# Mutations in a minibinder against a UspA family protein

A phenylalanine on a helix, next to an open strand edge, marks the site on the target, a nucleotide-binding universal stress UspA family protein from Desulfobacterales. The starting 82-residue minibinder pairs its first strand with that edge and lays its helix alongside. All structures, and all judgments of whether a mutation strengthens, weakens or preserves binding, are computed rather than measured.

Target sequence: MYKKIMVPLDGSQLAECVLPHVEAFIKGFNISDVLLVRGMEPVNPDFRTLDNTFDGEIIRQVQEGWREKEKQREASVKDYLEKVAEHFTQKTTTVHTKVLIGDVAENLADYADSNDIDLIIMATHGHSGITRWVMGSMAEKLFRSASVPVFMVRATEAKG

Starting binder: SDDDILYGILNKRTYYDDDDDDDDDDDGELYVRYSATIYKLDKNGNLEEVGERKLEGVYNEEDEDEAFDMIYEMFDIAEKLQ

Predicted starting complex, target first:
């Protein structure tokens, strides 16, 4: 029986196609906790290209600009996750939101293991015709790293 | 397409073989078993299992690739069943 699920979201329309299925899953399995997670890699400019000048102040200004961009990115993602969380109205289910910065697949796997997650629900593309499922490198890394089952949703777009 | 949605569960069970003692550093002693189950969500919100396959007694990366291929094949079968 599944009680705690993790739903990785990346802000794309594909990820949002998962949400009605998550709601069906919550009702069908009586899920108590849903964790909406966005993993993000940091922006990391290469400061070594600036090392041939007097650059303590220049480096500091670049670093501050980078931190401000990261803060804005993180705030935007948190706001998005909170909006998604408002979509779930099931009163018996607690919805959590989390932003993880760093190696995305590793952070997601570690977080799932540390928080007793029972199941990961992800969406992925199916291509029309002869195409195969494409898990993407992040989903594959997550499956290899975590010991938690992965429930994959194949969203069928109108392919004509 | 009828709004039927296919769900796949890929389950990996990992065993550590500590068979005979205190040699905990044998990194090649990892057992992995895979299973894949396909569910269909109908328009009433009911989940129906439409396919299942298990791979037993596997250890290596080629077996993981086979597990992914299983999912792809099972989705093809499920789509034909509608």
């Amino acid at each position: 029986m599944y009680k705690k699920i993790m739903v990785p979201l990346d802000g794309s329309q594909l990820a949002e196609c998962v949400l009605p299925h998550v709601e069906a899953f919550i009702k069908g399995f009586n899920i108590s906790d849903v964790l909406l997670v966005r993993g993000m890699e940091p922006v990391n400019p290469d400061f070594r290209t600036l090392d041939n000048t007097f650059d303590g102040e220049i480096i500091r200004q670049v670093q501050e600009g980078w931190r401000e961009k990261e803060k804005q990115r993180e705030a935007s993602v948190k706001d998005y996750l909170e909006k998604v969380a408002e979509h779930f109205t099931q009163k018996t289910t607690t919805v959590h939101t989390k932003v993880l910065i760093g190696d995305v697949a590793e952070n997601l796997a570690d977080y799932a293991d540390s928080n007793d997650i029972d199941l990961i629900i992800m969406a992925t593309h199916g291509h029309s015709g002869i195409t195969r499922w494409v898990m993407g490198s992040m989903a594959e890394k997550l499956f290899r790293s975590a010991s938690v089952p992965v429930f994959m949703v194949r969203a069928t777009e109108a392919k004509g | 397409s009828d709004d039927d949605i296919l769900y796949g569960i890929l389950n990996k069970r990992t065993y550590y073989d500590d068979d005979d003692d205190d040699d905990d550093d044998d990194d090649g002693e990892l057992y992995v078993r895979y299973s894949a189950t396909i569910y269909k969500l109908d328009k009433n919100g009911n989940l129906e299992e439409v396919g299942e396959r298990k791979l037993e007694g596997v250890y290596n990366e080629e077996d993981e690739d086979e597990a992914f291929d299983m999912i792809y094949e099972m989705f093809d079968i499920a789509e034909k069943l509608q």

Each mutant is built on the best design so far, called the working design, and only improvements are carried forward.

(1) Benchmarked against the starting design, the mutant with isoleucine 9 to glutamate, leucine 10 to isoleucine and phenylalanine 75 to tyrosine ranks lower for predicted binding. The original side chains rest on target Phe151, on Phe143, and on Trp133 and Arg154, respectively. The mutant cannot be placed reliably. A charge beside target Phe151 may be costly, but the mutations are not tested separately.

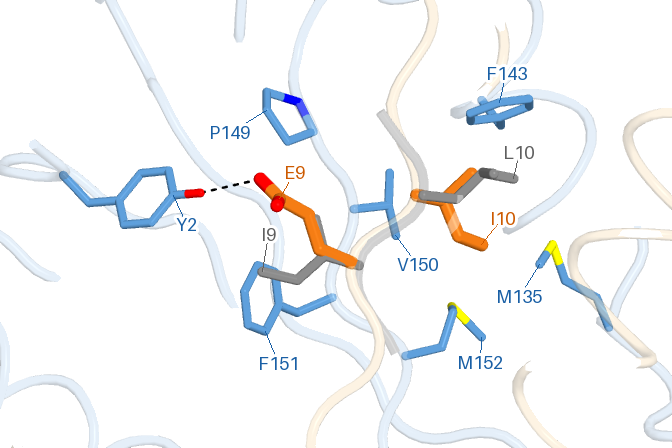
Isoleucine 9 to glutamate and leucine 10 to isoleucine near target Phe143 and Phe151, with old side chains gray, new ones orange and target residues blue. Throughout, dashed lines are the polar contacts of just the one model drawn; the description keeps to bonds found in a majority of the models.

(2) If tyrosine 7 to glutamine, aspartate 65 to tryptophan and phenylalanine 68 to isoleucine are introduced, the binder is predicted to bind worse. Binder Tyr7 hydrogen-bonds to target His21 and lies against Phe151, binder Asp65 sits near the like-charged target Glu140, and binder Phe68 covers target Met135, Glu140 and Phe143. No dependable model shows what replaces these contacts.

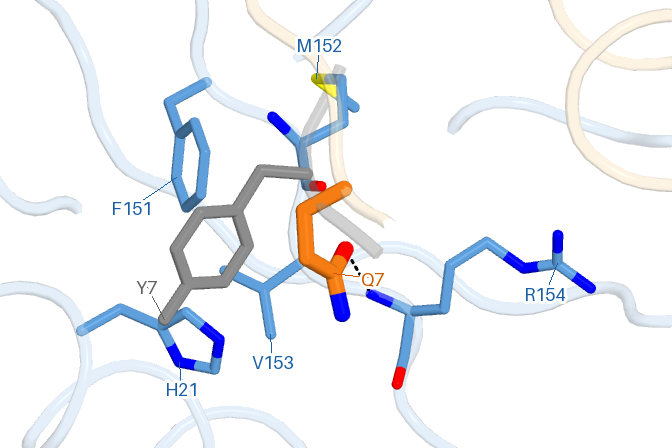
Tyrosine 7 to glutamine, near target His21 and Phe151.

(3) Once leucine 10 to proline, leucine 47 to phenylalanine and phenylalanine 68 to valine are in place, the binder is expected to bind more tightly. On its third strand, Phe47 keeps leucine's contacts with target Phe25 and Phe29 and adds Ala24 and Gly28. Binder Ile71 and Tyr72 also gain packing. These gains plausibly outweigh Pro10, which has no amide hydrogen and loses the backbone bond to target Val150, and Val68, which only grazes target Glu140. All three mutations are kept.

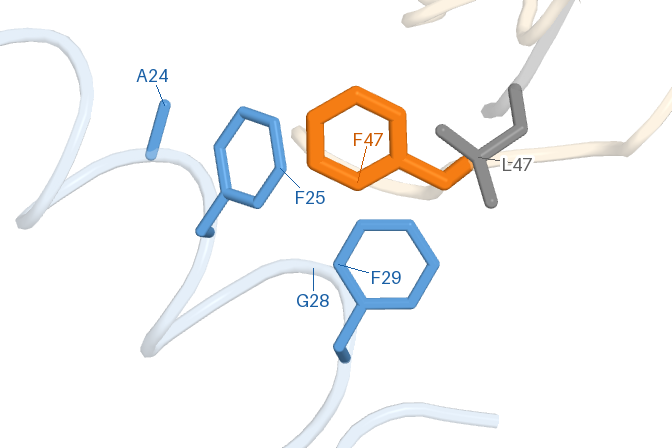
Leucine 47 to phenylalanine by target Ala24, Phe25, Gly28 and Phe29, with the old binder laid onto the new pose.

(4) For tyrosine 7 to histidine, lysine 12 to tyrosine and isoleucine 71 to proline, the predicted change in binding is a large decrease. In the working design, Tyr7 contacts target His21, Phe25 and Phe151, Lys12 bonds to the target backbone at Phe143 and Arg144, and Ile71 meets target Met135, Phe143 and Arg144. No reliable complex emerges. Proline may disrupt the binder helix, and losing Tyr7 may contribute.

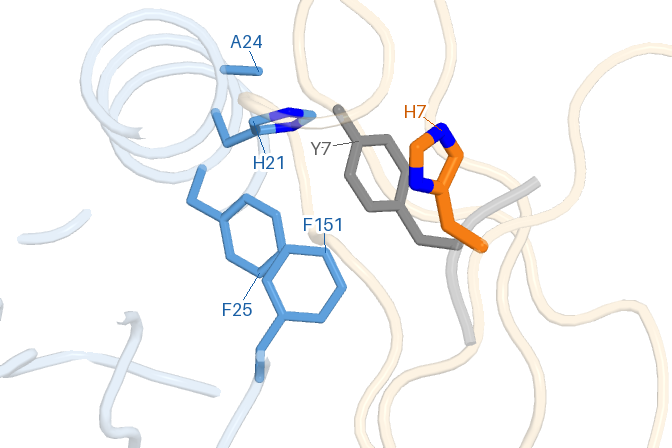
Tyrosine 7 to histidine near target His21, Phe25 and Phe151, with the mutant laid onto the earlier pose.

(5) Compared with the working design, the mutant with isoleucine 5 to tyrosine, proline 10 to leucine and valine 68 to isoleucine ranks higher for predicted binding. Loop position 5, previously without a stable partner, now reaches target His21 and Ala155. Leu10 restores the backbone bond to target Val150, and the larger Ile68 packs against target Glu140 and Phe143. The pose shifts, and binder Asp4 and Leu6 gain backbone bonds to target Thr156 and Arg154. Any of the three may help, and all carry forward.

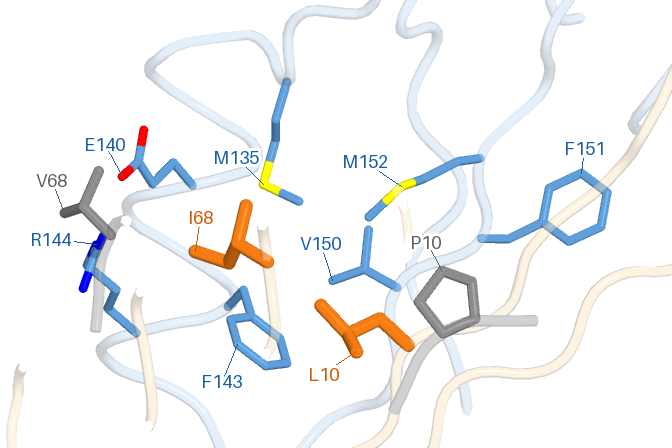
Proline 10 to leucine and valine 68 to isoleucine, with target Glu140, Phe143, Val150 and Met152.

(6) If aspartate 65 is changed to tyrosine, the binder is expected to bind worse. This helix position forms a salt bridge with target Arg144, whereas the neutral tyrosine finds no lasting contact. The lost charge pair is the likely cause, although distant bonds from binder Asp4 to target Thr156 also disappear.

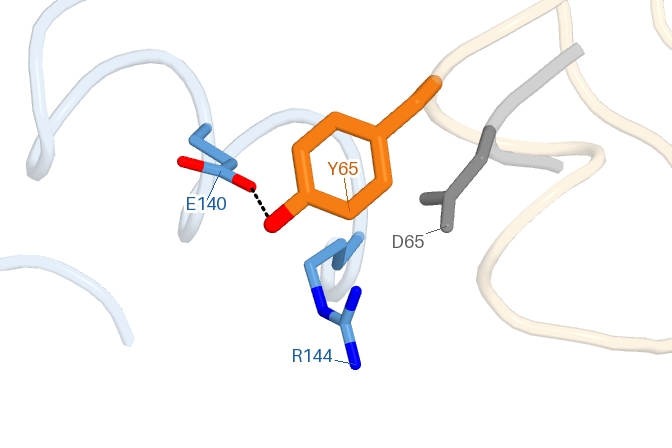
Aspartate 65 to tyrosine, beside target Glu140 and Arg144.

(7) Once aspartate 4 to serine, tyrosine 7 to phenylalanine and tyrosine 34 to tryptophan are made, the binder is predicted to bind far more loosely. Beforehand, Asp4 bonds through its backbone to target Thr156, and Tyr34 leans on target Phe143. Phe7 retains a ring but lacks the hydroxyl that can bond to target His21. That loss or the bulk of Trp34 could matter, but the mutant's placement is too uncertain to tell.

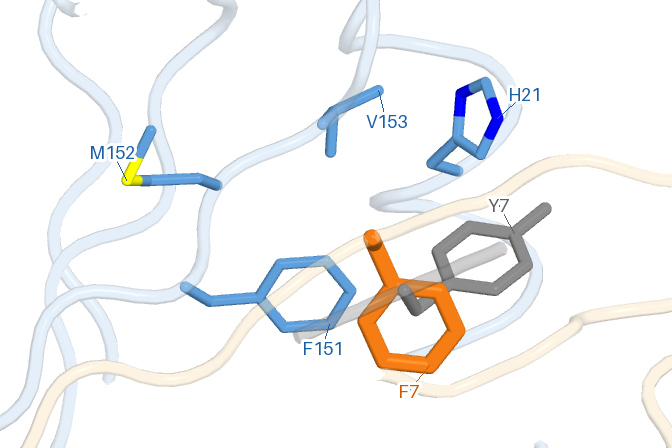
Tyrosine 7 to phenylalanine, with target His21, Phe151 and Val153.

(8) For glycine 8 to alanine, tyrosine 39 to phenylalanine and phenylalanine 47 to leucine, the computed effect on binding is a decrease. Ala8 keeps the backbone bond to target Met152 and gains target Trp133, while position 39 loses a faint contact with target Phe29. Leu47 holds none of the ring's contacts with target Ala24, Phe25, Gly28, Phe29 and Phe151, which is probably the larger cost.

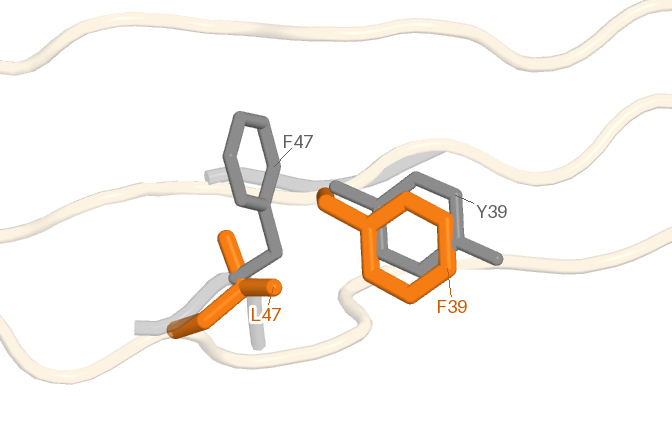
Phenylalanine 47 to leucine and tyrosine 39 to phenylalanine, with the old binder laid onto the new pose.

(9) Set against the working design, the mutant with leucine 6 to phenylalanine, tyrosine 34 to phenylalanine and aspartate 76 to lysine ranks lower for modelled binding. Phe34 still meets target Phe143. Target Arg154, however, loses both its backbone bond to binder position 6 and its salt bridge to position 76, where a positive lysine is presumably a poor neighbor.

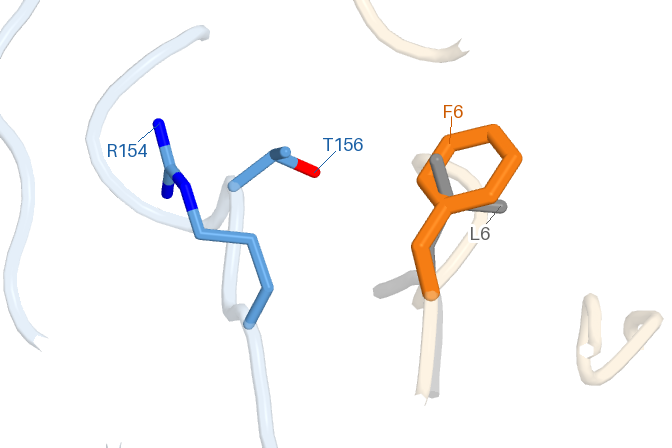
Leucine 6 to phenylalanine, beside target Arg154 and Thr156.

(10) If tyrosine 5 to glutamate, leucine 6 to phenylalanine and phenylalanine 47 to leucine are combined, the binder is predicted to bind far worse. Glu5 only brushes target His21, and Phe6 again lacks the backbone bond to target Arg154. Leu47 retains just Phe25 and Phe29 of its target patch. Weaker packing and shorter strand pairing may compound each other.

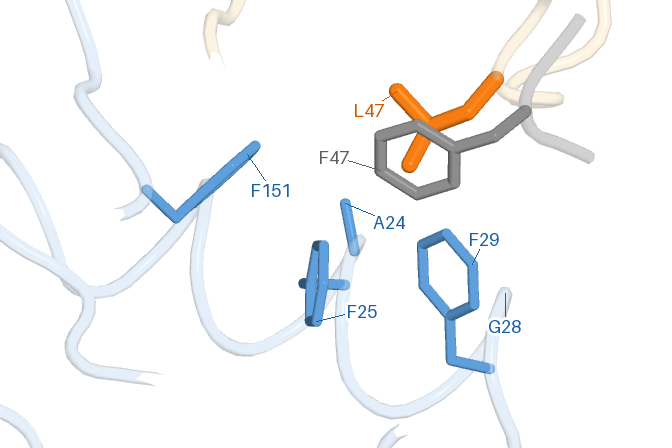
Phenylalanine 47 to leucine, with target Ala24, Phe25, Gly28, Phe29 and Phe151.

(11) Once tyrosine 7 to leucine is made alone, the binder is expected to hold the target far more loosely. Tyr7 hydrogen-bonds to target His21 and packs against it, Phe151 and Val153, while the mutant yields no trustworthy pose. This isolates position 7 and suggests that hydrophobic bulk cannot replace a ring bearing a hydroxyl, consistent with the earlier substitutions there.

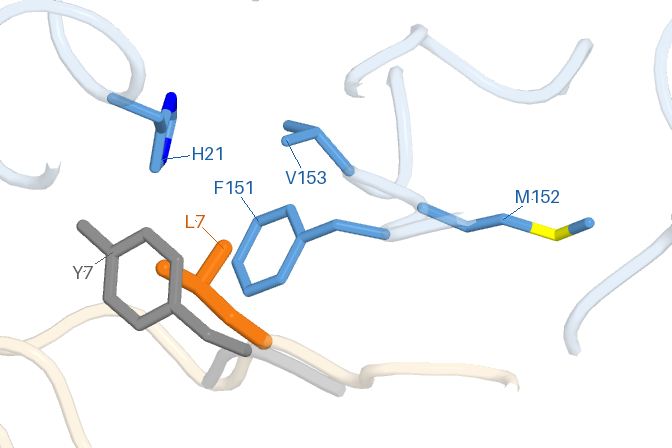
Tyrosine 7 to leucine, near target His21, Phe151 and Val153.

(12) For tyrosine 5 to serine, the predicted change in binding is a decrease. The small serine only skims target His21 and Ala155, where the ring had packed. Binder Asp4 and Leu6 also lose contacts with target Thr156, so the tyrosine may steady this end of the chain.

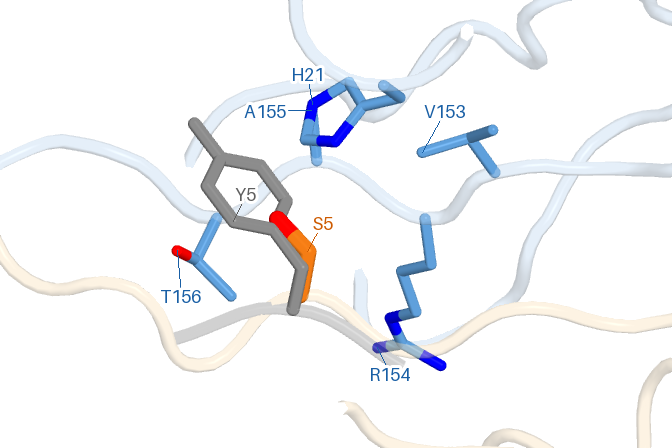
Tyrosine 5 to serine, with target His21, Ala155 and Thr156.

(13) Benchmarked against the working design, the mutant with leucine 55 to phenylalanine, tyrosine 72 to leucine and phenylalanine 75 to isoleucine ranks far lower for predicted binding. Position 55 has no stable target contact in either form. Leu72 still touches target Met135 but loses the hydrogen bond to its backbone and the packing on Trp133 and Val134. Ile75 keeps target Trp133 but loses Met152 and Arg154. New contacts from binder Asp76 and Glu79 apparently do not compensate.

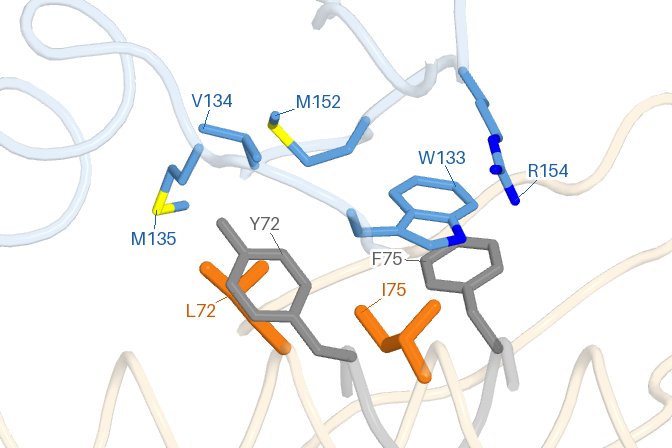
Tyrosine 72 to leucine and phenylalanine 75 to isoleucine, near target Trp133, Met135 and Met152.

(14) If asparagine 11 is changed to alanine, the binder is predicted to bind better. Asn11 rests on target Pro149, whereas Ala11 packs against target Phe143 and pairs with the Val150 backbone, a role previously held by binder Leu10. The pose shifts, bringing binder Leu6 onto target Pro20 and His21, while binder Asp4 and Tyr5 lose contacts. The strand appears to slide by one residue, perhaps because a small nonpolar side chain fits beside the target ring. Ala11 is kept.

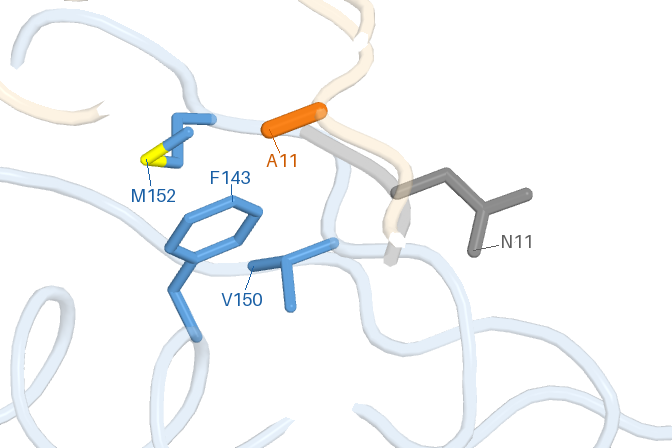
Asparagine 11 to alanine by target Phe143, Val150 and Met152, with the old binder laid onto the new pose.

(15) Once isoleucine 9 to tryptophan, tyrosine 39 to isoleucine and phenylalanine 75 to tryptophan are in place, modelled binding is looser. Trp9 keeps its backbone bond and adds packing on target Thr124, Met152 and Val153, and Ile39 still meets target Phe151. Trp75 trades target Trp133 and Met152 for Arg154, and binder Phe47 and Ile71 lose some packing. The large rings may unsettle the fit, but the contacts give no clear explanation.

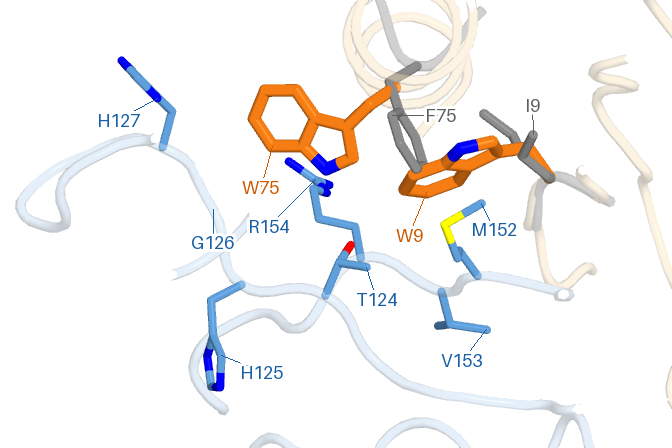
Isoleucine 9 to tryptophan and phenylalanine 75 to tryptophan, with target Thr124, Met152, Val153 and Arg154.

(16) For asparagine 44 to aspartate, the computed change in binding is essentially none. Either loop residue makes only glancing contact with target Lys27, and the added negative charge forms no salt bridge. The working design retains Asn44.

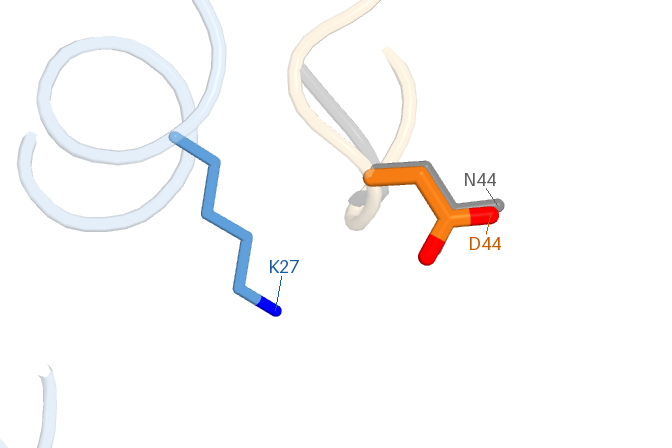
Asparagine 44 to aspartate, beside target Lys27.

(17) Compared with the working design, the mutant with arginine 13 to lysine, asparagine 46 to tyrosine and phenylalanine 75 to leucine ranks higher for predicted binding. Lys13 keeps the bond to the target Arg144 backbone, adds one to that of Phe143, and moves its packing onto Phe143. Leu75 retains target Met152 and exchanges Trp133 for Met135, plausibly a good aliphatic fit. Position 46 has no stable target contact before or after. No mutation can be credited alone, and all are kept.

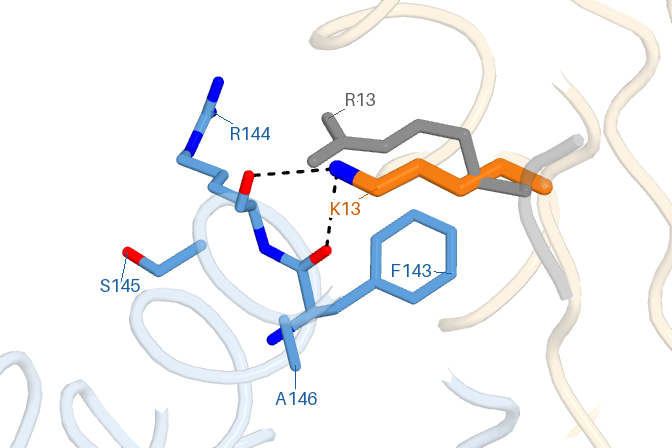
Arginine 13 to lysine, near target Phe143 and Arg144.

Mutant 17 is the best design overall, with a confidently modelled interface and predicted binding far better than at the start. It differs from the starting binder by Tyr5, Ala11, Lys13, Tyr46, Phe47, Ile68 and Leu75.

Final binder: SDDDYLYGILAKKTYYDDDDDDDDDDDGELYVRYSATIYKLDKNGYFEEVGERKLEGVYNEEDEDEAIDMIYEMLDIAEKLQ

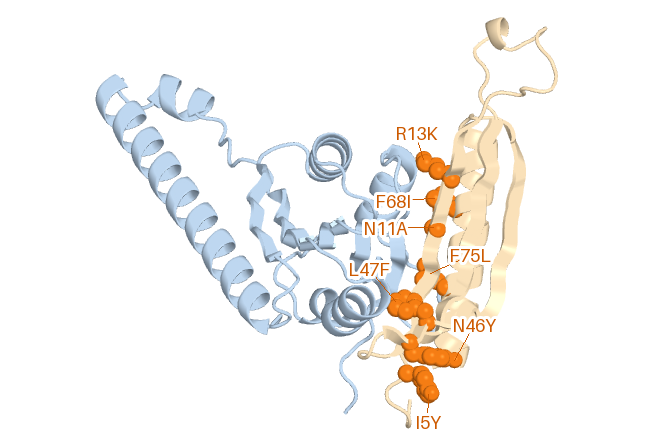
The whole final complex, with the target pale blue, the binder pale orange and side chains that differ from the start as orange spheres.

The predictions favor a binder strand that pairs with target Val150 and Met152, here through positions 11 and 9, with a small alanine at 11. Around target Phe143, Met135 and Met152, they favor a shell of binder side chains comprising Lys13, Tyr34 and the aliphatic Ile68, Ile71 and Leu75. An aromatic residue at binder position 47 appears to suit target Phe25 and Phe29, although it is never tested alone. Acidic side chains on the binder helix match the target's arginines, with Glu64 and Asp65 facing Arg144, and Asp76 and Glu79 facing Arg154.

The predictions also favor tyrosine at binder positions 5 and especially 7, and less certainly at 72, though these tests precede the last shift in pose. They disfavor replacing Tyr7 or removing the charge at 65. On weaker evidence from combined mutations, they also disfavor lysine at binder position 76, proline at 71, phenylalanine at 6, glutamate at 9, and tryptophan at 9 and 75.